Fitting a minibinder to an AB hydrolase surface

The surface covered by this binder combines helices and loops, with aromatic and aliphatic side chains lying among serines and basic residues. It belongs to an AB hydrolase-1 domain-containing protein from Candidatus Woesebacteria. All structures and binding effects described here are computed, not measured.

The target sequence: MKTIILPGYSLHNKDWAQDLKRELNLGHEIIVHNWEHWQGKASLSPRRETARILQELGEGEVNIIAKSVGTFICVILAPNLKGRVRKVILCGIPSVSNDRKEKFIDGLREIPSENVICFQNAGDPFASYDEVKIFLAGVSPKIKVIKKERSDHSYPYPEEFTRFLNE

The starting minibinder, 69 residues long: MLTPDEDEEMRIIALDIIAGMLFAMVERGIITEEQARAKVAHMEPDGPLTRRDRREVRRLLDALLAARR

Folding the sequences together gives this model.
Amino acid sequence: MKTIILPGYSLHNKDWAQDLKRELNLGHEIIVHNWEHWQGKASLSPRRETARILQELGEGEVNIIAKSVGTFICVILAPNLKGRVRKVILCGIPSVSNDRKEKFIDGLREIPSENVICFQNAGDPFASYDEVKIFLAGVSPKIKVIKKERSDHSYPYPEEFTRFLNE
Amino acid sequence: MLTPDEDEEMRIIALDIIAGMLFAMVERGIITEEQARAKVAHMEPDGPLTRRDRREVRRLLDALLAARR
């Protein structure tokens, strides 16, 4: 079993992901995915990133922790794992438009809703908890959406992430 | 696996999410339109868009800003 962290787009998210990796208490391998564009050599390619992630994961069961733009890559990735996805943590979903909803429906279809959880800050400047709750109700109404009392785009919740992944 | 056409579609959606995040900051008064455009042009030092991605984010942001008028 492995847990992979899919951070946000910008290089600052590497620090968040490394801090999270240090603080997670899981007893199995934790992978921080480094986006190719962080090196400045390539355009973002969801196809190439999906292939790179599959190579990093190898075989076996996988948990995913995805933040911000990483949540969009998560829903593209999950069908390529063909039932290997055990649990998914989404945090800081940054876009709640209807065309995003269809991508989330398609990407999460084969994952039991009790194995998907979202953490969203009440006042997240990109999409509030209230907006994300409505959005995810349209994706799958049984997905838990946990409100956090912050107004920024920071998601430092290693104890709650650990608790969910160890259930 | 995504085809090359599907990859381009998903890339544009990801970049539209980034443009939408900048637009949301403008709508909430966190930054000005000029500051949002400057952020696209100079997303350094810690996470640069490539020139191709910067051009696309700028196009998507400008469309969002125009639609609000």

The binder's first helix runs from target Arg47 past Phe72 to Phe126, and a later binder loop lies near target Tyr9. Each step edits the incumbent, the best design so far.

The first step is Gly20→Glu/Gly47→Ile, in the first helix and the loop respectively, where neither glycine has a steady target contact. Computed binding goes up, and both edits are kept. Glu20 hydrogen-bonds to target Ser95 and forms a salt bridge with Arg100, while Ile47 rests against target Tyr9. Binder Asp46 also gains hydrogen bonds to the backbone of target Leu11 and His12. Either edit, or both, could be responsible.

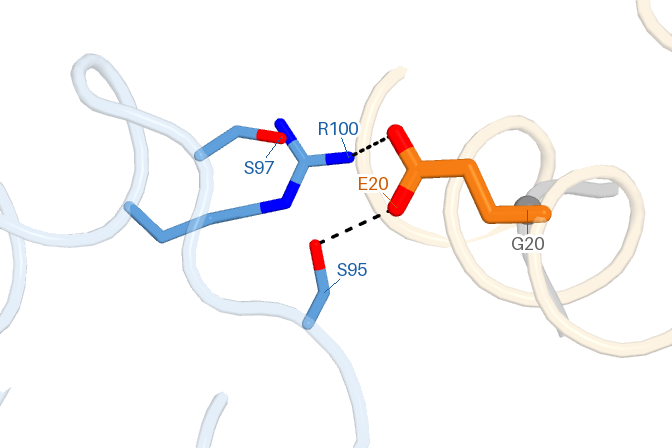
Gly20→Glu beside target Ser95, Ser97 and Arg100, with the old residue gray, the new one orange and target residues blue. Dashes in these pictures mark polar contacts in a single prediction; the description keeps to bonds found in a majority of the models.

Ile13→Val shortens a helix side chain that touches target Phe72 and Arg100. Predicted affinity is higher, so this variant becomes the incumbent. Valine keeps both partners; elsewhere, binder Met1 gains contact with target Arg47, and binder Glu9 loses its salt bridge to target Lys103. These shifts do not clearly explain the gain.

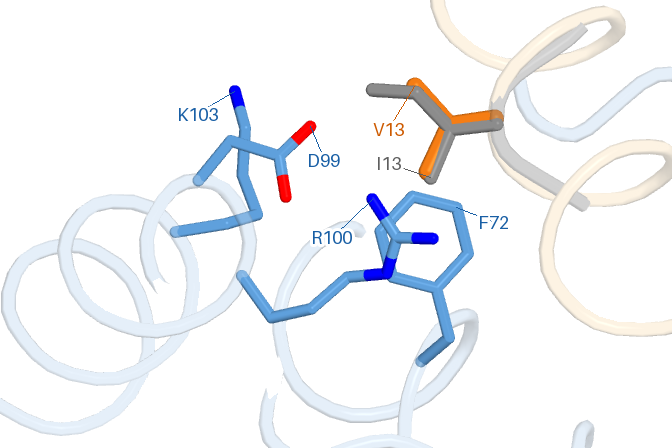
Ile13→Val with target Phe72, Asp99, Arg100 and Lys103.

Met10→Asp puts a charge where the helix meets target Pro46, Phe72, Ile76 and Lys103. Computed binding goes down sharply, and Met10 stays. The aspartate hydrogen-bonds to target Ser45 and pairs with Arg47, but does not reach Phe72, Ile76 or Lys103. The new polar contacts apparently cannot repay the lost nonpolar packing.

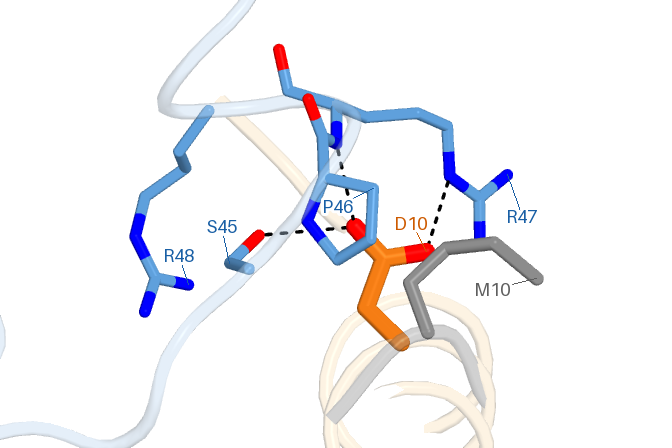
Met10→Asp near target Ser45, Pro46 and Arg47, with the old binder overlaid on the new pose.

Met21→Ser/Leu49→Ile alters a helix contact with target Pro94 and Phe126 and a loop contact with target Tyr9. The pair is dropped, as predicted affinity is much lower. Ser21 retains only Phe126, Ile49 hardly reaches Tyr9, and binder Asp46 and Pro48 lose hydrogen bonds to the target. Both regions seem to loosen, but their effects cannot be separated.

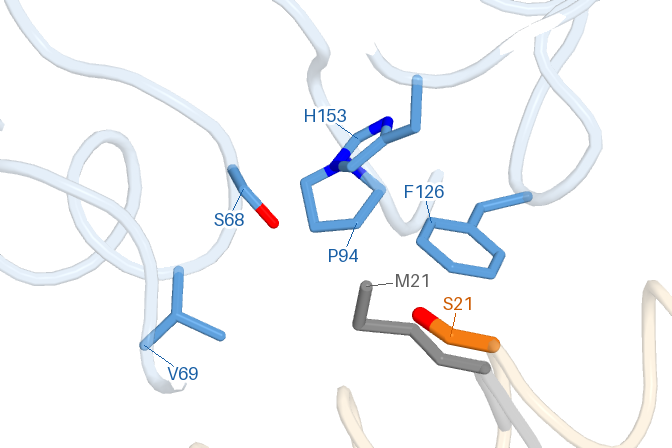
Met21→Ser with target Val69, Pro94, Phe126 and His153.

Pro4→Asp replaces a ring at the start of the helix that leans on target Arg47. Computed binding goes down steeply, and the proline remains. Asp4 forms a salt bridge with Arg47, but binder Met1 loses its contacts with target Arg47 and Asn80, and binder Leu2 leaves target Pro46. The ion pair may come at the price of unseating the binder's N-terminus.

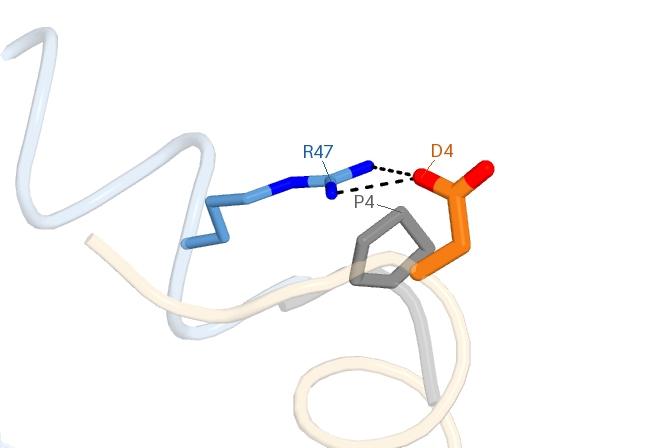
Pro4→Asp beside target Arg47.

Ile17→Met changes a mid-helix residue lying against target Phe72, Pro94, Ser95 and Arg100. Predicted affinity is far lower, and the incumbent stands. Methionine keeps Phe72 and Pro94 and reaches target Val69, but gives up Ser95 and Arg100. Both residues are hydrophobic, so isoleucine's compact, branched shape probably matters.

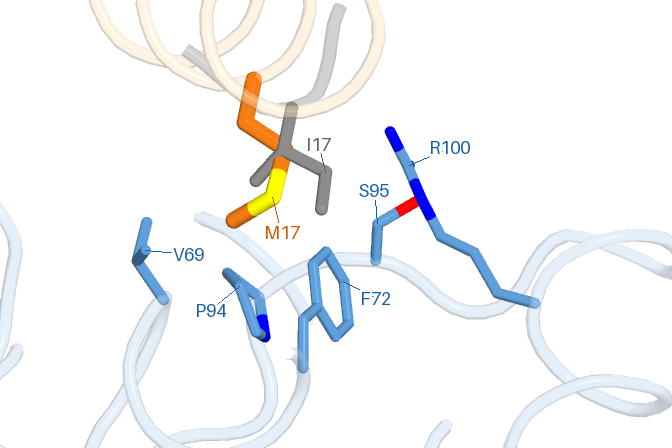
Ile17→Met among target Val69, Phe72, Pro94, Ser95 and Arg100.

Met10→Val returns to the methionine spanning target Pro46, Phe72, Ile76 and Lys103. Computed binding goes down a long way, and the edit is discarded. Valine holds the nonpolar partners but falls short of Lys103. Together with the aspartate result, this suggests that the position needs length as well as nonpolar character.

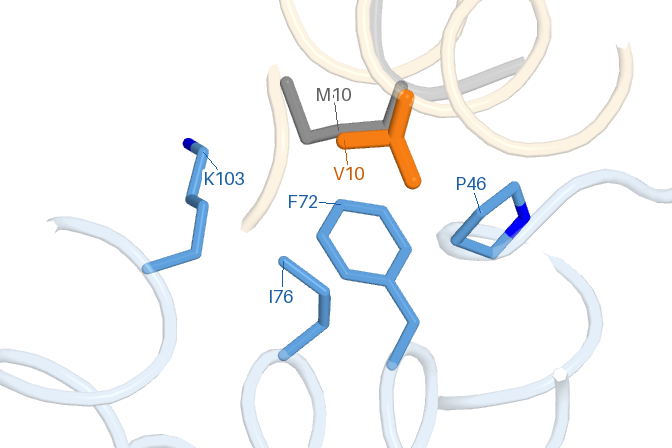
Met10→Val with target Pro46, Phe72, Ile76 and Lys103.

Arg11→Ala trims a helix residue that, in the incumbent, only grazes target Ser43, Leu44 and Pro46. Predicted affinity is much lower, so arginine stays. Alanine still brushes Leu44 and Pro46, while binder Ile17 loses target Ser95 and binder Glu20 loses a hydrogen bond to target Ser97. The direct contacts do not explain so large an effect.

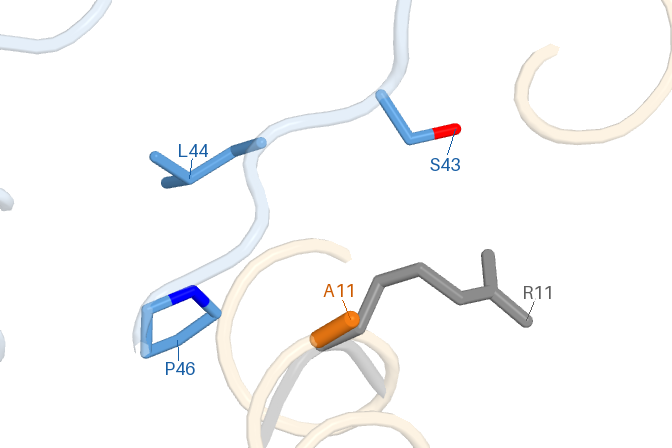
Arg11→Ala near target Ser43, Leu44 and Pro46.

Asp46→Ala removes the loop carboxylate that hydrogen-bonds to the backbone of target Leu11 and His12 and to the His12 side chain. Computed binding goes down greatly, and Asp46 is retained. The variant cannot be placed reliably on the target. Carboxylates are good partners for backbone NH groups, and this one likely anchors the loop.

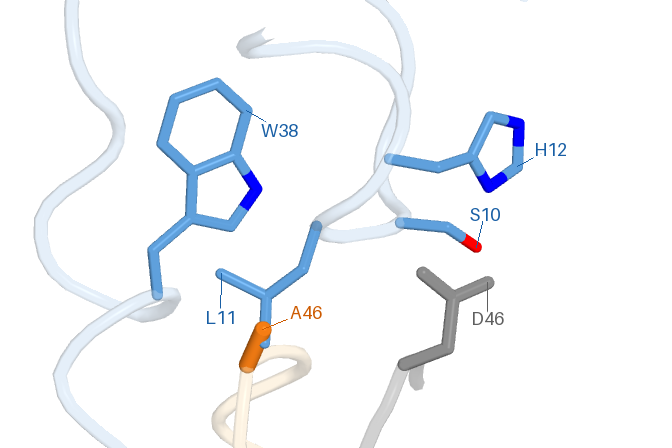
Asp46→Ala overlaid on the incumbent's pose, with target Ser10, Leu11, His12 and Trp38.

Asp7→Asn neutralizes a helix residue that hydrogen-bonds to target Ser45 and the backbone of Arg47. With predicted affinity far lower, the edit is rejected. No dependable binding arrangement emerges. Since asparagine is nearly the same size, the site probably needs aspartate's charge or its paired acceptor oxygens.

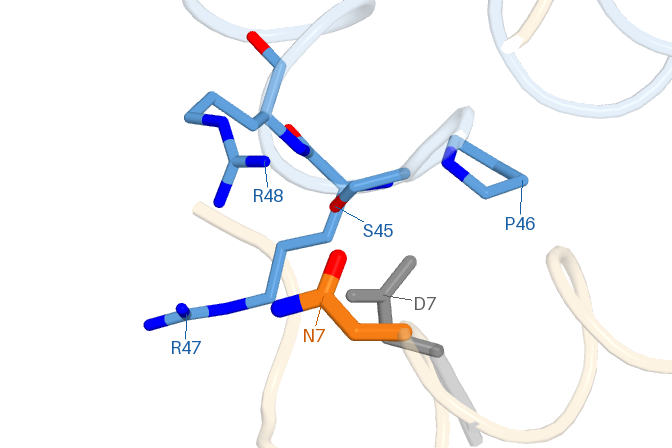
Asp7→Asn overlaid on the incumbent's pose, with target Ser45, Pro46 and Arg47.

Met1→Thr/Asp46→Ile changes the N-terminal residue, which touches target Arg47, Thr50, Ala51 and Asn80, and the aspartate bonded to target Leu11 and His12. Computed binding goes down heavily, and neither edit survives. The binder's placement is uncertain. Losing the carboxylate could suffice, as the alanine variant suggests, so the effect of Thr1 is unknown.

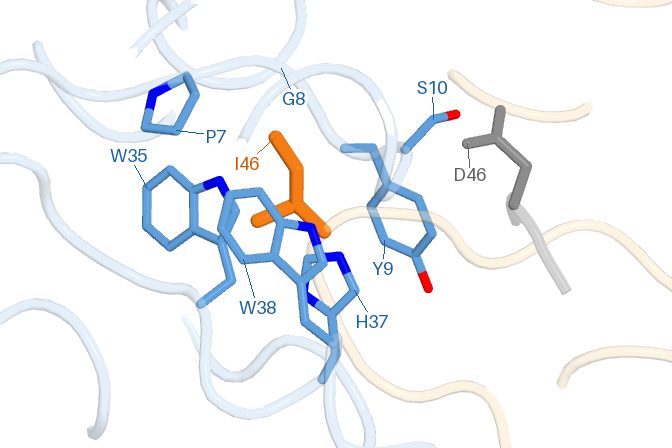
Asp46→Ile overlaid on the incumbent's pose, with target Tyr9, Ser10, His37 and Trp38.

Ala14→Ile enlarges a helix residue in faint contact with target Leu44 and Phe72. Predicted affinity is higher, and the edit joins the incumbent. Ile14 nestles against target Leu44 and Val69, while binder Val13 trades target Phe72 for Lys103. The larger side chain appears to fill hydrophobic space that alanine leaves empty.

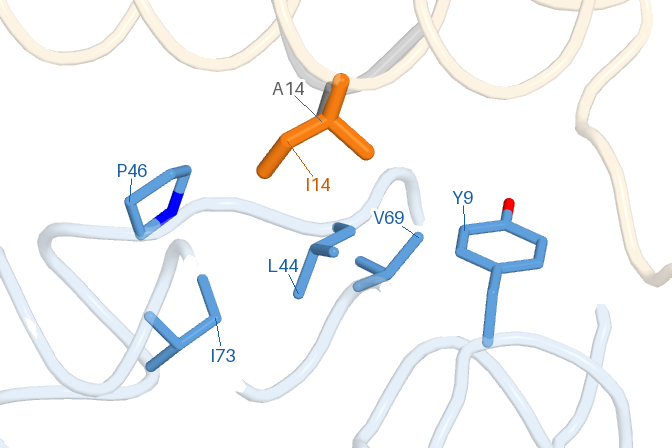
Ala14→Ile among target Tyr9, Leu44, Pro46, Val69 and Ile73.

Thr3→Met/Ala24→Glu edits a residue just before the helix that skims target Arg47, and a helix residue resting on target Phe126. Computed binding goes down sharply, leaving the incumbent in place. The modelled complex is too uncertain to supply contacts. A carboxylate could be unwelcome against the aromatic ring, but neither edit is tested alone.

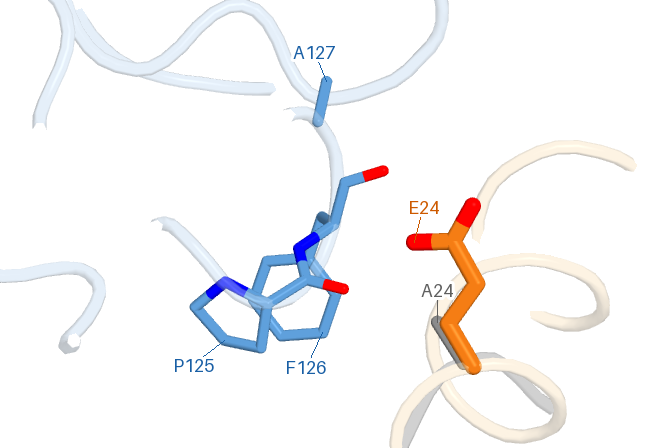
Ala24→Glu overlaid on the incumbent's pose, with target Pro125, Phe126 and Ala127.

Pro4→Trp substitutes a large aromatic group for the proline against target Arg47. Predicted affinity is about the same, and the incumbent keeps proline. Tryptophan also lies against Arg47, with no contact changes elsewhere. The earlier loss with aspartate therefore seems to reflect that residue's chemistry more than a need for proline.

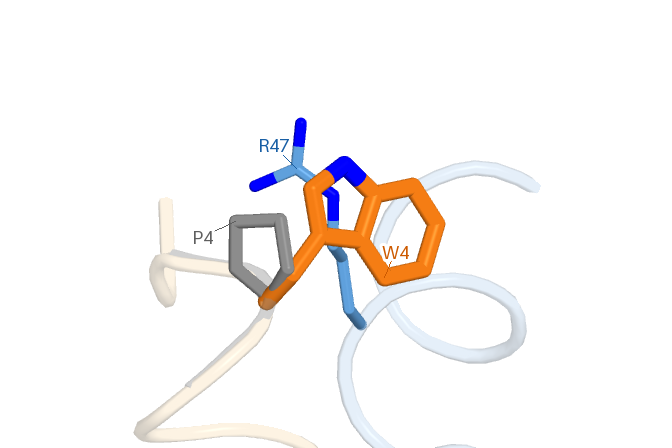
Pro4→Trp beside target Arg47.

Ile17→Asp introduces an acid where the helix now touches target Phe72, Pro94 and Ser95. Computed binding goes down steeply, so Ile17 stays. No trustworthy pose is found. Burying a charge beside nonpolar rings is likely costly, and aspartate, like methionine, lacks isoleucine's shape.

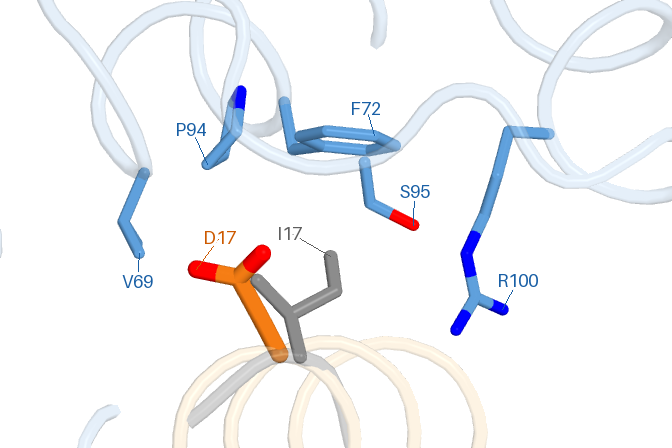
Ile17→Asp overlaid on the incumbent's pose, with target Val69, Phe72, Pro94 and Ser95.

Leu49→Val shortens a loop residue that sits against target Tyr9. Predicted affinity is lower, and leucine is kept. Valine scarcely meets the ring, and binder Asp46 loses hydrogen bonds to the backbone of target Leu11 and His12. The variant containing Ile49 shows the same pattern, suggesting that leucine's reach and shape help seat the whole loop.

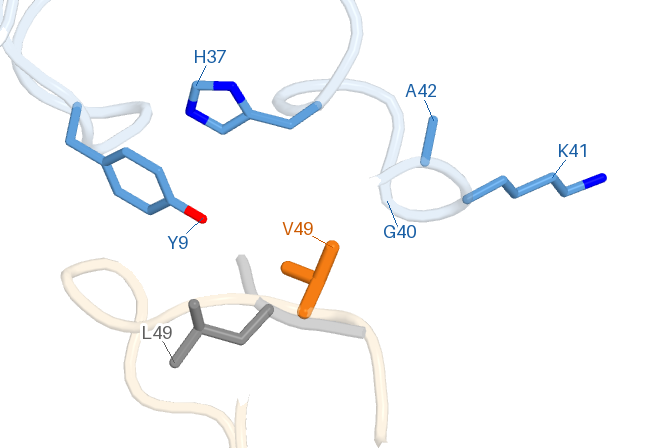
Leu49→Val with target Tyr9, His37 and Ala42.

Leu2→Glu/Arg28→Leu replaces a leucine near the N-terminus, tucked against target Pro46 and Ile76, and an arginine at the helix's far end that touches target Pro125. Computed binding goes down greatly, and both edits are dropped. The variant has no reliable position on the target. Charging the nonpolar contact at position 2 is a plausible cause, though this step does not isolate it.

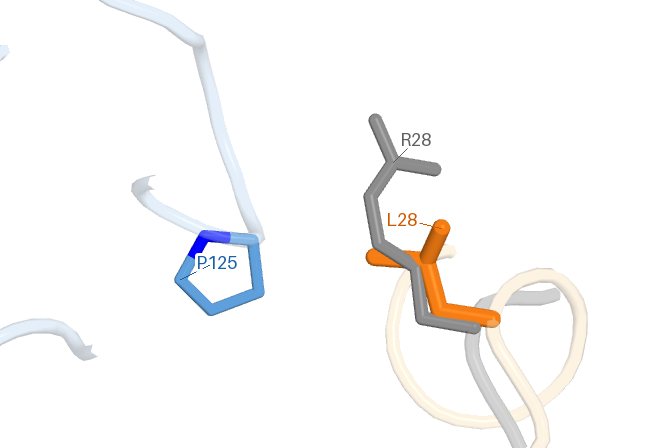
Arg28→Leu overlaid on the incumbent's pose, beside target Pro125.

Asp7→Trp/Pro45→Leu changes the aspartate bonded to target Ser45 and Arg47, along with a loop proline that lightly touches target Leu11. Predicted affinity is far lower, and the incumbent holds. No convincing complex is predicted. Loss of the Asp7 hydrogen bonds would fit the asparagine result, although Leu45 may contribute.

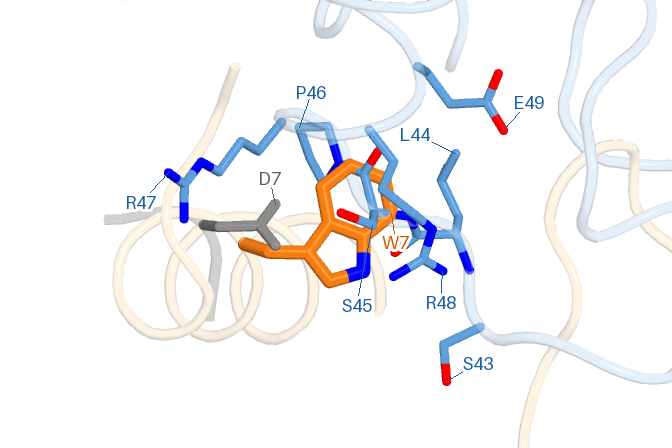
Asp7→Trp overlaid on the incumbent's pose, with target Ser43 through Glu49.

Arg28→Ala cuts back the helix side chain that meets target Pro125. Computed binding is essentially unchanged, and the edit is not adopted. Alanine makes only a glancing contact with Pro125, so the arginine seems to add little. This points toward Glu2 in the earlier paired edit, without clearing Leu28.

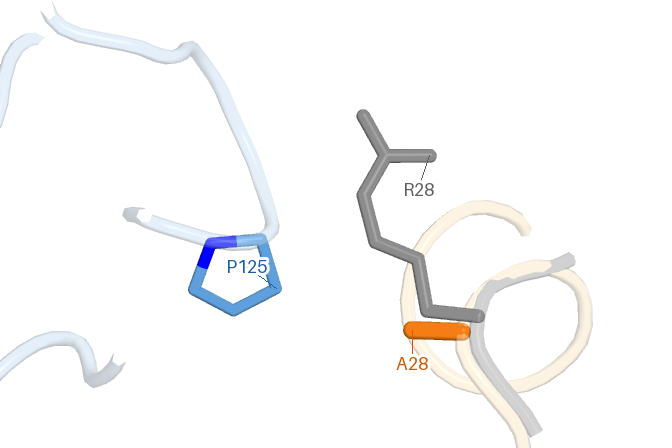
Arg28→Ala beside target Pro125.

The best design overall carries Ile13→Val/Ala14→Ile/Gly20→Glu/Gly47→Ile. Its predicted affinity is much higher than that of the starting design, and its interface is modelled with confidence.

The final sequence: MLTPDEDEEMRIVILDIIAEMLFAMVERGIITEEQARAKVAHMEPDIPLTRRDRREVRRLLDALLAARR

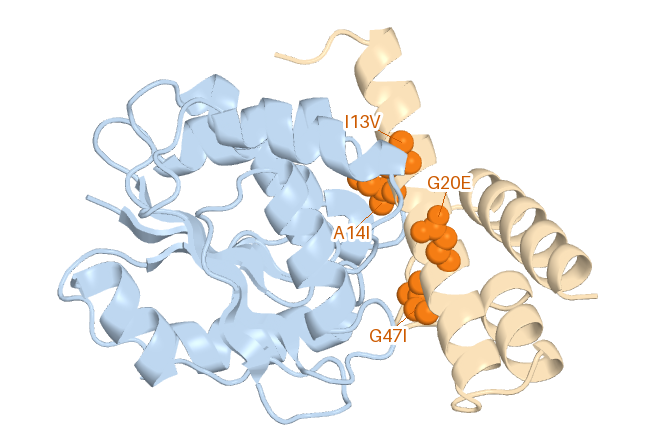
The final complex, with the target pale blue, the binder pale orange and the side chains that differ from the start as orange spheres.

For this target, the predictions favor a binder helix with a closely fitted nonpolar face: a long methionine at position 10, valine at 13, and isoleucines at 14 and 17, covering the target from Leu44 and Pro46 to Pro94 and Lys103. They also favor aspartates at binder positions 7 and 46, each bonded to target backbone, and leucine at 49 against target Tyr9. Binder Glu20, by target Arg100, and Ile47, by target Tyr9, are supported as a pair. Binder Leu2, Met21 and Ala24 make nonpolar contacts that seem worth preserving, though the evidence comes only from combined edits.

Binder position 4 tolerates tryptophan and position 28 tolerates alanine. The predictions argue against aspartate at 4, 10 or 17, methionine at 17, shortening residue 10, 11 or 49, and replacing either anchoring aspartate. A new salt bridge is unlikely to raise computed binding here if it displaces the packing around it.